# Minibinder variants against a nuclear transport factor 2 family protein

The target is a nuclear transport factor 2 family protein from Thiotrichaceae.

Target sequence: MKINKTLWALLAGSLLTGCGSAESVLTEYATNRWNALIQGDLAQAYQYYTDAFKATTPLDVFKHKVHGTGLWNKAKVDKVQCEEPGKRCQVDVEVTVSMKMRGLSKPMETSDVVHETWVKDGWFSDWRYVKE

Starting binder, the first parent: SEEEAERVVKKIRRDFDEVYEELAELIAEAKKAGGKINKKRLKKIMKKQKKFEDEMLEDLKKSPDISKEDKVEFILSFRILGLKLQMLDKIAN

Folding the sequences together gives this model.
């Protein structure tokens, strides 16, 4: 059996260069952070924040700073754009608020886009949300 | 300051609840009147909502300790009330 150099080059080239890799991971992470916020699981949300933020904001302080009014309904990642692939990306998250008005049968909803920055200290470290 | 941010959040929530309750009462009154909307009362609620929304936006600008997430929720919450009031105003005219 002969191992083809072209086959090895194709396999090696495809393992580390996919744009969908950062997009896929950050879509999952940003969605999960917002779902945790929506569900009130602030300990889960906190895990996505940078070490620098966590060093100056302990979890119990963080839990008191994020209030939520209970109208957050859902979040969906619209777009991931990397300024520095593997280091820094912008994530646009569409956040929906839903309100059931007393006396009306249909809830009212409206949405807006939140712009987030996610960073990575090195290629093998994990993505973290930058608190603005 | 964190104490100032908490005071601002409480004010915004109280103002939102006031407009919400007045709007809910207007709707209930309209249902009792066969769908007729009280235009004078509607106009008063619309002025109050705009005043409170303007105050909320200014307070959020001055309040760096309020999270970005909470700010978006407050803005969207007042947007819903404003959209509903505009719809009722269109129907009443």
């Amino acid at each position: 059996m002969k191992i083809n150099k072209t086959l090895w080059a194709l396999l090696a080239g495809s393992l580390l260069t996919g744009c969908g890799s950062a997009e896929s991971v950050l879509t999952e992470y940003a969605t999960n952070r917002w779902n945790a916020l929506i569900q009130g699981d602030l300990a889960q949300a906190y895990q996505y924040y940078t070490d620098a933020f966590k060093a100056t904001t302990p979890l119990d302080v963080f839990k008191h700073k994020v209030h939520g009014t209970g109208l957050w309904n859902k979040a969906k990642v619209d777009k991931v754009q990397c300024e520095e692939p593997g280091k820094r990306c912008q994530v646009d998250v569409e956040v929906t608020v839903s309100m059931k008005m007393r006396g009306l049968s249909k809830p009212m909803e409206t949405s807006d886009v939140v712009h987030e920055t996610w960073v990575k200290d090195g290629w093998f470290s994990d993505w973290r949300y930058v608190k603005e | 300051s964190e104490e100032e941010a908490e005071r601002v959040v409480k004010k915004i929530r109280r103002d939102f609840d006031e407009v919400y309750e007045e709007l809910a009462e207007l709707i209930a009154e309209a249902k009792k009147a066969g769908g007729k909307i009280n235009k004078k009362r509607l106009k008063k609620i619309m002025k109050k909502q705009k005043k409170f929304e303007d105050e909320m936006l200014e307070d959020l600008k001055k309040s760096p300790d309020i999270s970005k997430e909470d700010k978006v929720e407050f803005i969207l919450s007042f947007r819903i009330l404003g959209l509903k009031l505009q719809m009722l105003d269109k129907i009443a005219n």

Every structure and binding change here comes from computational prediction, not from lab measurement.

## Contacts along binder helices 1 and 3

The first mutant is R13H, in helix 1, where the parent's arginine hydrogen-bonds to the backbone of target G68. Bearing this substitution, the binder is predicted to bind far less strongly. No reliable pose emerges, but histidine may simply be too short to reach that backbone.

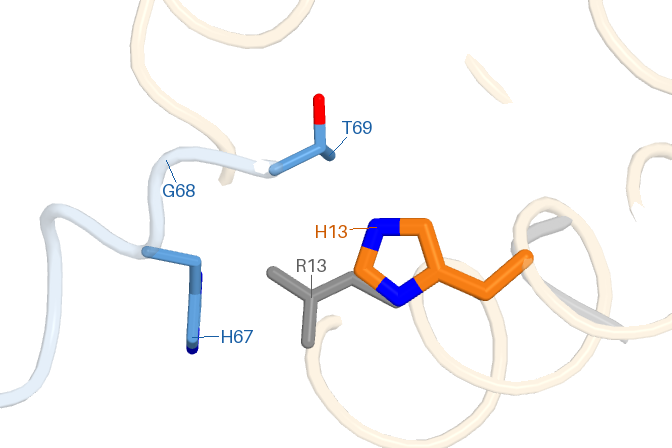
R13H overlaid on the parent's pose, with the old side chain gray, the new one orange, and target H67, G68 and T69 blue. Only one of the repeated predictions is pictured each time, with dashes for its possible hydrogen bonds; the text follows the consensus of the predictions, so the two can differ.

R79K changes a helix 3 arginine that lies against target T110, hydrogen-bonds to the S111 backbone and forms a salt bridge with D112. The short version for R79K: likely much worse binding. The lysine's contacts are uncertain. It keeps the charge, so arginine's broad, branched head may be what matters.

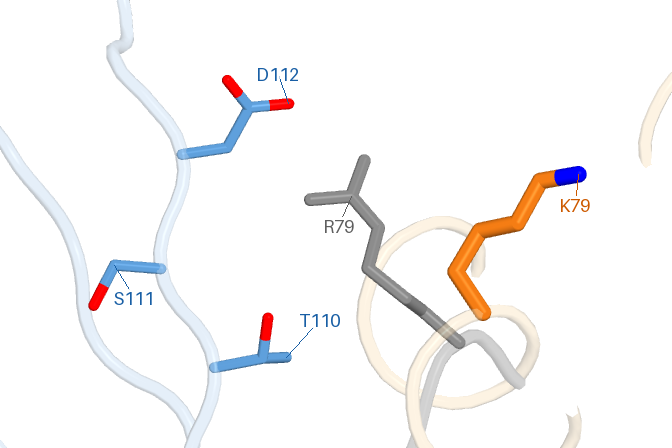
R79K on the parent's pose, beside target T110, S111 and D112.

In helix 1, I27F replaces an isoleucine nestled against target M101 and L104. Here's what I27F does to this binder: it sharply lowers predicted affinity. The model cannot place the mutant with confidence. Both side chains are hydrophobic, which suggests that the ring's size or shape is the problem.

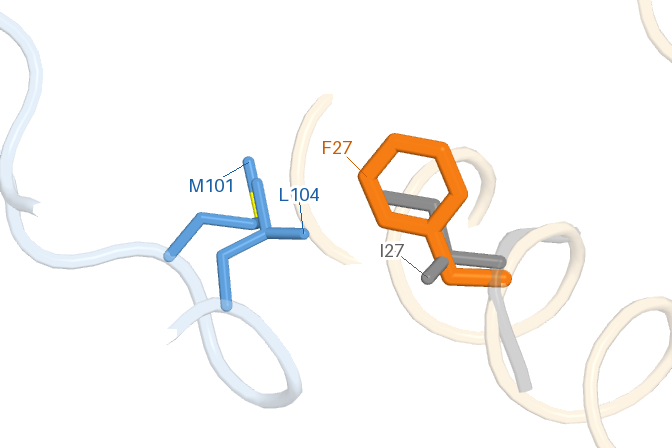
I27F on the parent's pose, with target M101 and L104.

E2F sits at the start of helix 1, where the glutamate touches target K65 and makes a salt bridge to it. The E2F variant binds the target far worse, probably. Its docking is unresolved, though a neutral ring could not replace the charge pair.

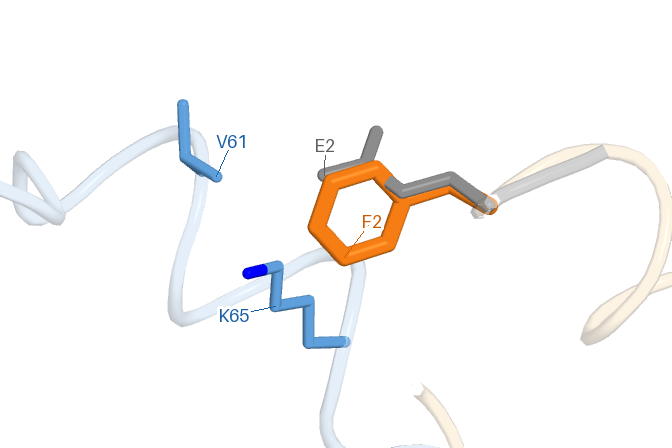
E2F on the parent's pose, near target V61 and K65.

E69L alters a helix 3 glutamate that pairs with target R33 and rests against W34, L37 and W72. Judged against the parent, this mutant's predicted hold on the target is far looser. There is no dependable pose to inspect. Leucine might suit the hydrophobic neighbours, but it offers nothing to the charge on target R33.

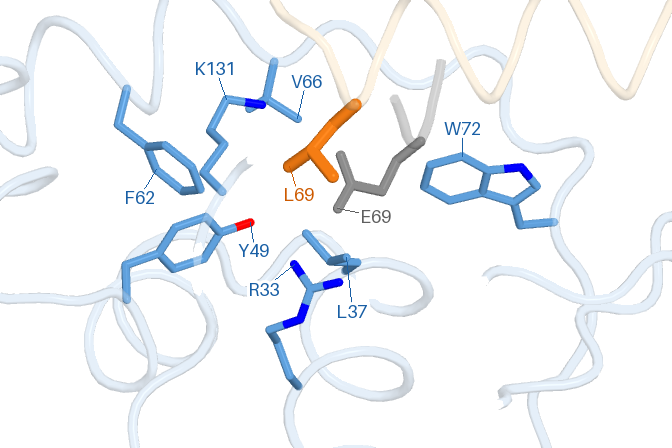
E69L among target residues including R33, L37, Y49 and W72.

E69R reverses the charge of that same partner of target R33. Were the binder to take on E69R, the expected result would be a large loss of binding. The arrangement is again uncertain, but two arginines would tend to repel. Both changes at this position point to a need for the negative charge.

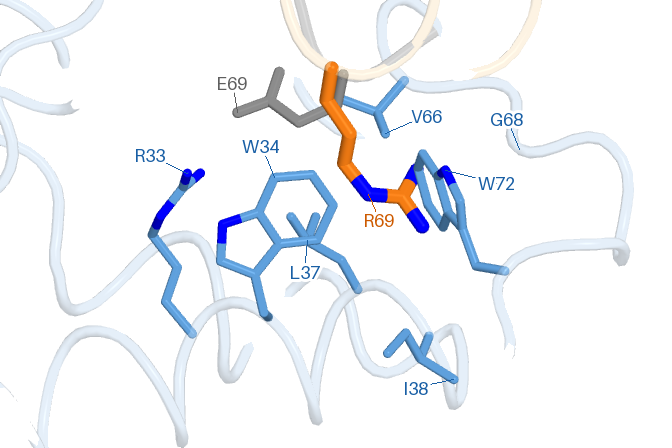
E69R on the parent's pose, with target residues including R33, W34, L37 and W72.

R79Q puts a neutral amide in place of the arginine that spans target T110, S111 and D112. With this substitution, the binder is modelled as binding much less strongly. No new contacts can be trusted. Glutamine can donate hydrogen bonds, but presumably lacks the reach and charge this site calls for.

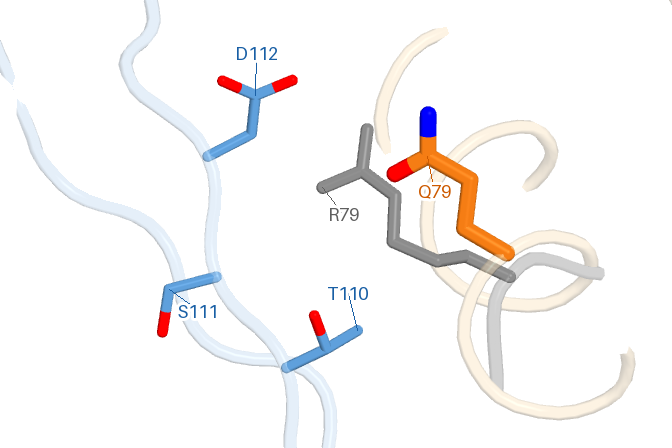
R79Q overlaid on the parent's pose at target T110, S111 and D112.

R79V swaps the same arginine, salt-bridged to target D112, for a small hydrophobic residue. In short, R79V likely means far worse binding, and the model settles on no clear complex. Taken with lysine and glutamine, valine suggests that the site needs arginine's charge and hydrogen-bonding geometry together.

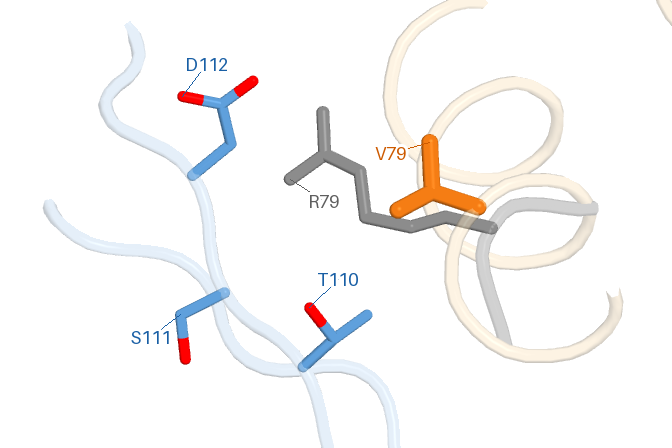
R79V on the parent's pose, facing target T110, S111 and D112.

L76W enlarges a helix 3 leucine that lies across target strand residues V97, T110, S111 and D112. What this does to the binder is cut its computed affinity steeply. The pose is unreliable, so crowding is only an inference: tryptophan may hold the helix away from the strands.

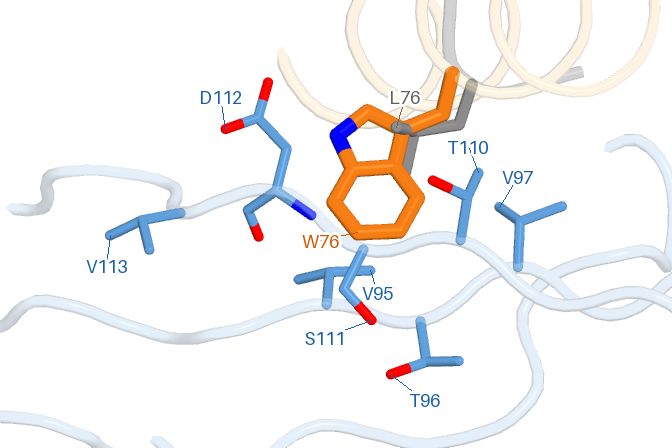
L76W on the parent's pose, against target V95 to V97 and T110 to V113.

E2W returns to the glutamate paired with target K65. This variant probably binds the target much worse, and it has no well-defined placement. Tryptophan and phenylalanine both remove the salt bridge and add bulk, so either effect could be responsible.

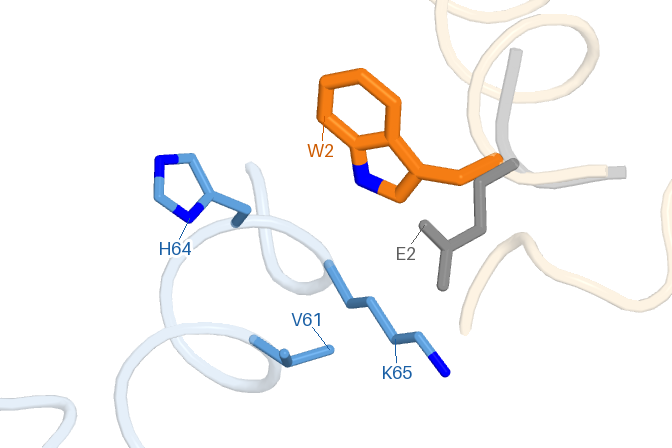
E2W on the parent's pose, near target V61, H64 and K65.

## The target's methionine-rich patch and adjoining strands

Y20M changes a helix 1 tyrosine that leans on target M99 and M101 and hydrogen-bonds to the K100 backbone. Compared with the parent, the mutant's grip is predicted to be far looser. Its contacts cannot be read with confidence. A flexible methionine probably replaces neither the ring's flat surface nor its hydroxyl.

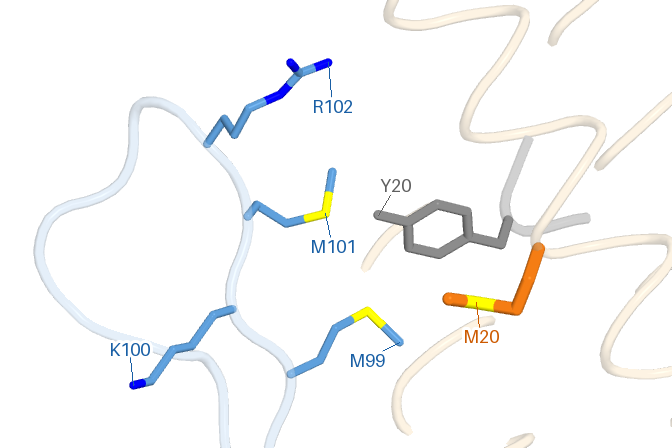
Y20M with target M99, K100, M101 and R102.

L76Q puts a polar side chain of similar size where leucine meets target V97 and T110 to D112. If the binder took on L76Q, the predicted result would be a major loss of binding. No convincing pose is found. Burying an amide here may cost more in lost contact with water than it returns.

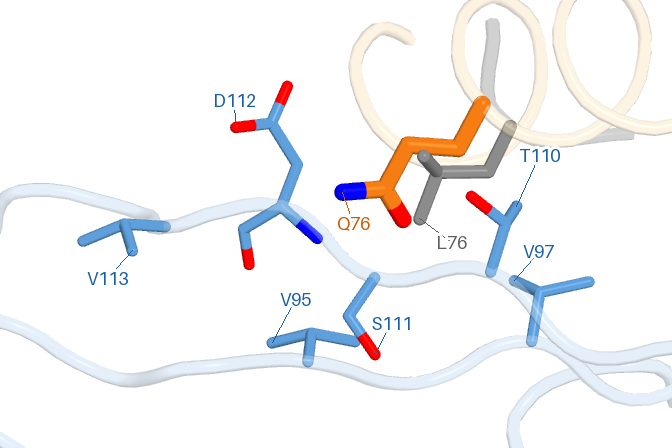
L76Q on the parent's pose, beside target V95, V97 and T110 to V113.

Farther along helix 3, K84I replaces a lysine lying against target L104 and M108. Bearing K84I, the binder is predicted to bind far more strongly, and this mutant becomes the parent. Isoleucine keeps both neighbours and adds target M101. The likely reason is that a hydrophobic patch now meets a hydrophobic side chain, with no charge to accommodate.

Other contacts shift too. Binder Y20 and I27 reach target R102 and G103, respectively, and binder R13 gains a hydrogen bond to the target's H67 backbone. Binder F74 and L81 lose touch with target T69 and M99.

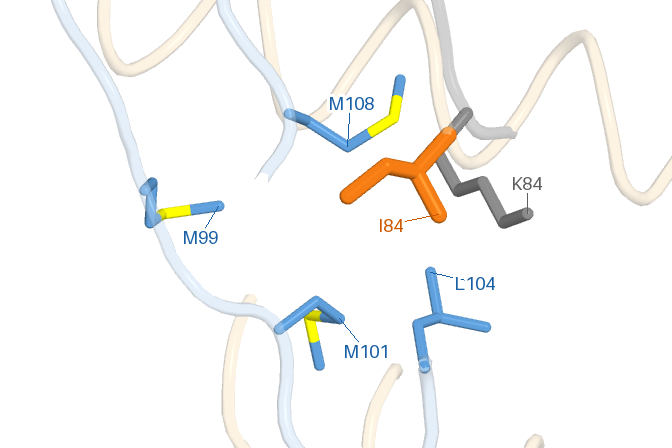
K84I with target M99, M101, L104 and M108.

On the K84I parent, L76Y changes the leucine that still covers target V97 and T110 to D112. The short version for L76Y: likely far worse binding. Tyrosine keeps those contacts and even hydrogen-bonds to target D112, but binder R79 loses its hold on target T110, S111 and D112. The ring appears to displace the arginine, and new contacts from binder R13, E73 and L81 do not make up for it.

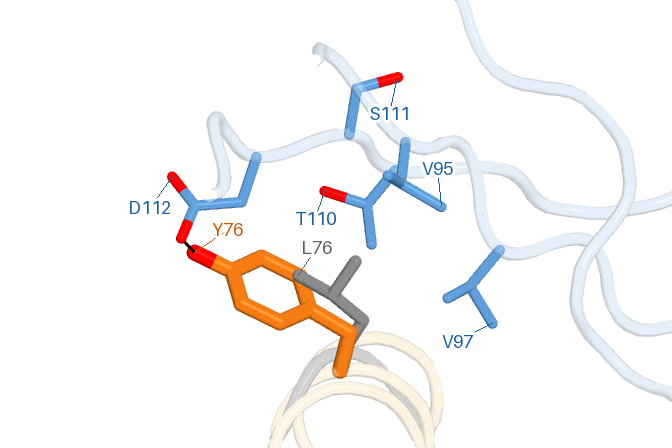
L76Y with target V95, V97, T110, S111 and D112.

## The target's loops and the interface rim

E73A shortens a helix 3 glutamate that touches target G68, L71 and W72 and hydrogen-bonds to the L71 backbone. Here's what E73A does: it raises predicted affinity, so it joins K84I in the parent. Alanine still meets target L71 and W72. Binder F74 now reaches target L71 and binder L81 regains target M99, while binder D70 loses a hydrogen bond to target H67. Removing a charged group beside hydrophobic residues may let the helix seat better, outweighing the lost hydrogen bonds.

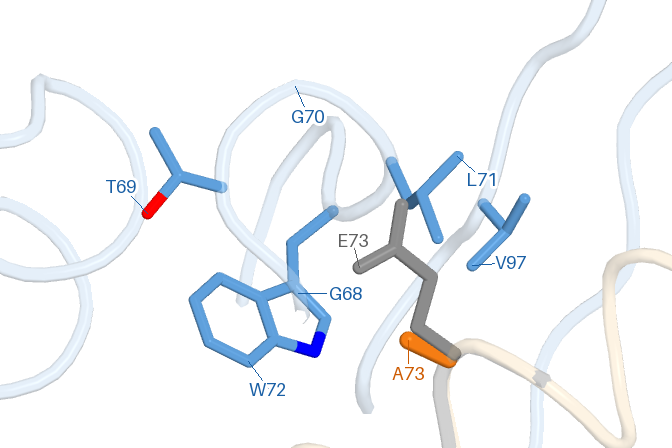
E73A beside target G68 to W72 and V97.

L23I moves the branch point of a helix 1 side chain that touches target M101. The L23I variant binds the target about equally, probably, and is not kept. Isoleucine holds the same contact, while target L104 trades binder I84 for binder M87. Either hydrophobic shape seems adequate here.

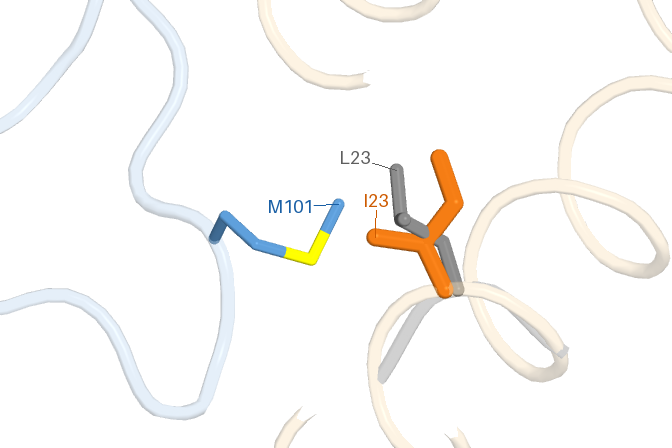
L23I next to target M101.

D65Q lies in a binder loop, where the aspartate has no consistent contact with the target. Judged against the parent, its modelled hold is neither firmer nor looser, so D65 stays. Glutamine only grazes target K131, probably too lightly to matter.

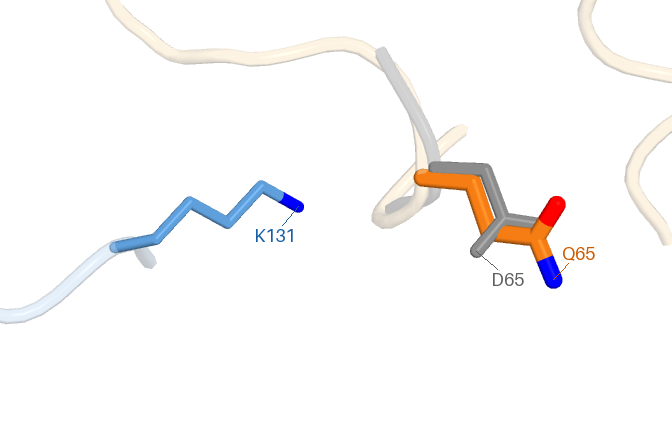
D65Q near target K131.

D70L replaces a helix 3 aspartate that sits against target V66 and H67 and hydrogen-bonds to the backbone of H67 and G68. Were the binder to adopt D70L, a large loss of binding would be expected. Leucine still touches target H67, but its side chain cannot form those bonds. Binder E2 and V9 also come away from target K65 and H67, although binder E69 gains contact with target L37. The aspartate plausibly anchors this target loop against the binder.

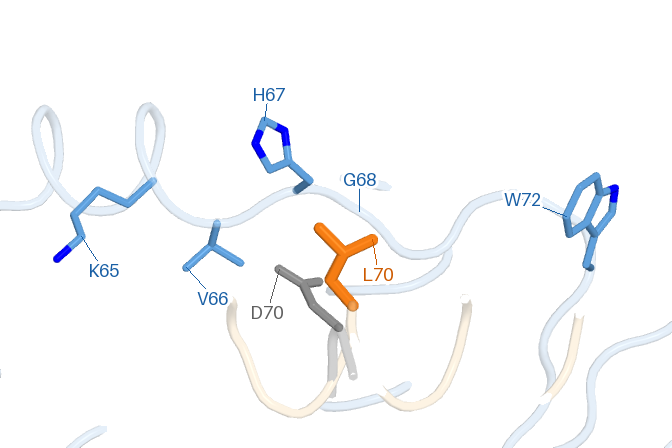
D70L with target K65 to G68 and W72.

D65E lengthens the binder's loop aspartate, which has no regular target partner, while keeping its charge. Carrying D65E, the binder is predicted to bind with about the same strength, and the parent stays as it is. Glutamate merely brushes target K131, so even an opposite charge seems to add little at this edge.

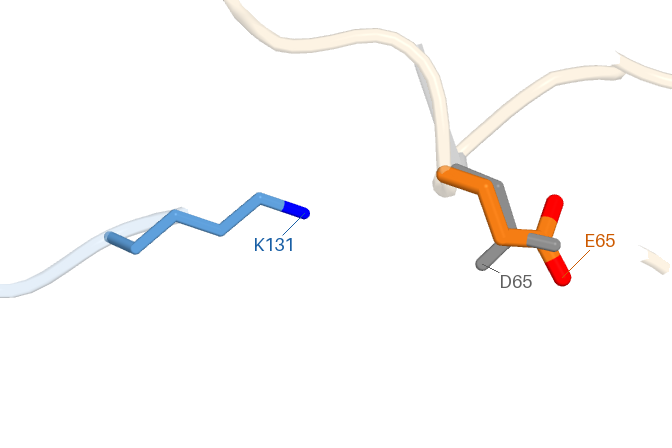
D65E near target K131.

## What this target wants from a binder

The best design in the series is E73A/K84I. It has a confidently modelled interface and is predicted to bind far better than the start.

Its sequence: SEEEAERVVKKIRRDFDEVYEELAELIAEAKKAGGKINKKRLKKIMKKQKKFEDEMLEDLKKSPDISKEDKVAFILSFRILGLILQMLDKIAN

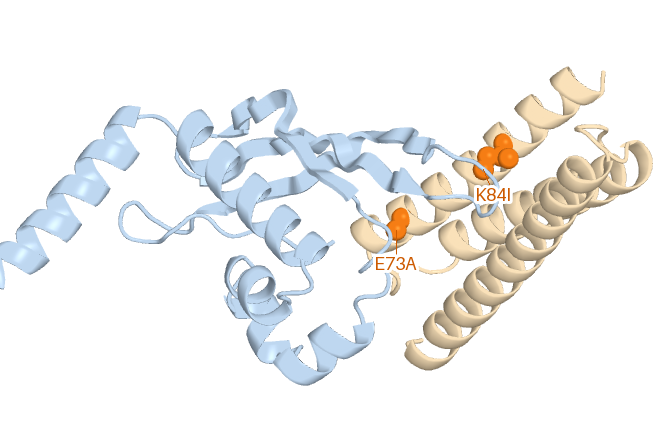
The whole final complex, with the target pale blue, the binder pale orange, and the E73A/K84I side chains as orange spheres.

The predictions favor hydrophobic cover for target M99, M101, L104 and M108, supplied by binder Y20, L23, I27, I80, L81 and I84. Isoleucine is much preferred to lysine at 84 and to phenylalanine at 27, and tyrosine to methionine at 20. Position 23 accepts leucine or isoleucine, while 80 and 81 are untested. Nearby, the model favors alanine over glutamate at binder position 73, against target L71 and W72, and leucine at 76, against the strands.

Around that surface, the predictions favor keeping specific polar partners. Binder E2, E69 and R79 pair with target K65, R33 and D112, respectively, and binder R13 and D70 hydrogen-bond to the target backbone around H67 and G68. Many of these preferences come from mutants of the starting binder that lack a reliable pose, so their chemical explanations remain tentative.

The changes to avoid are aromatic or polar replacements for binder L76, a bulky ring at 27, and removal of the polar anchors, even by a swap as mild as R79K. Binder position 65 makes little predicted difference whether it holds aspartate, glutamate or glutamine.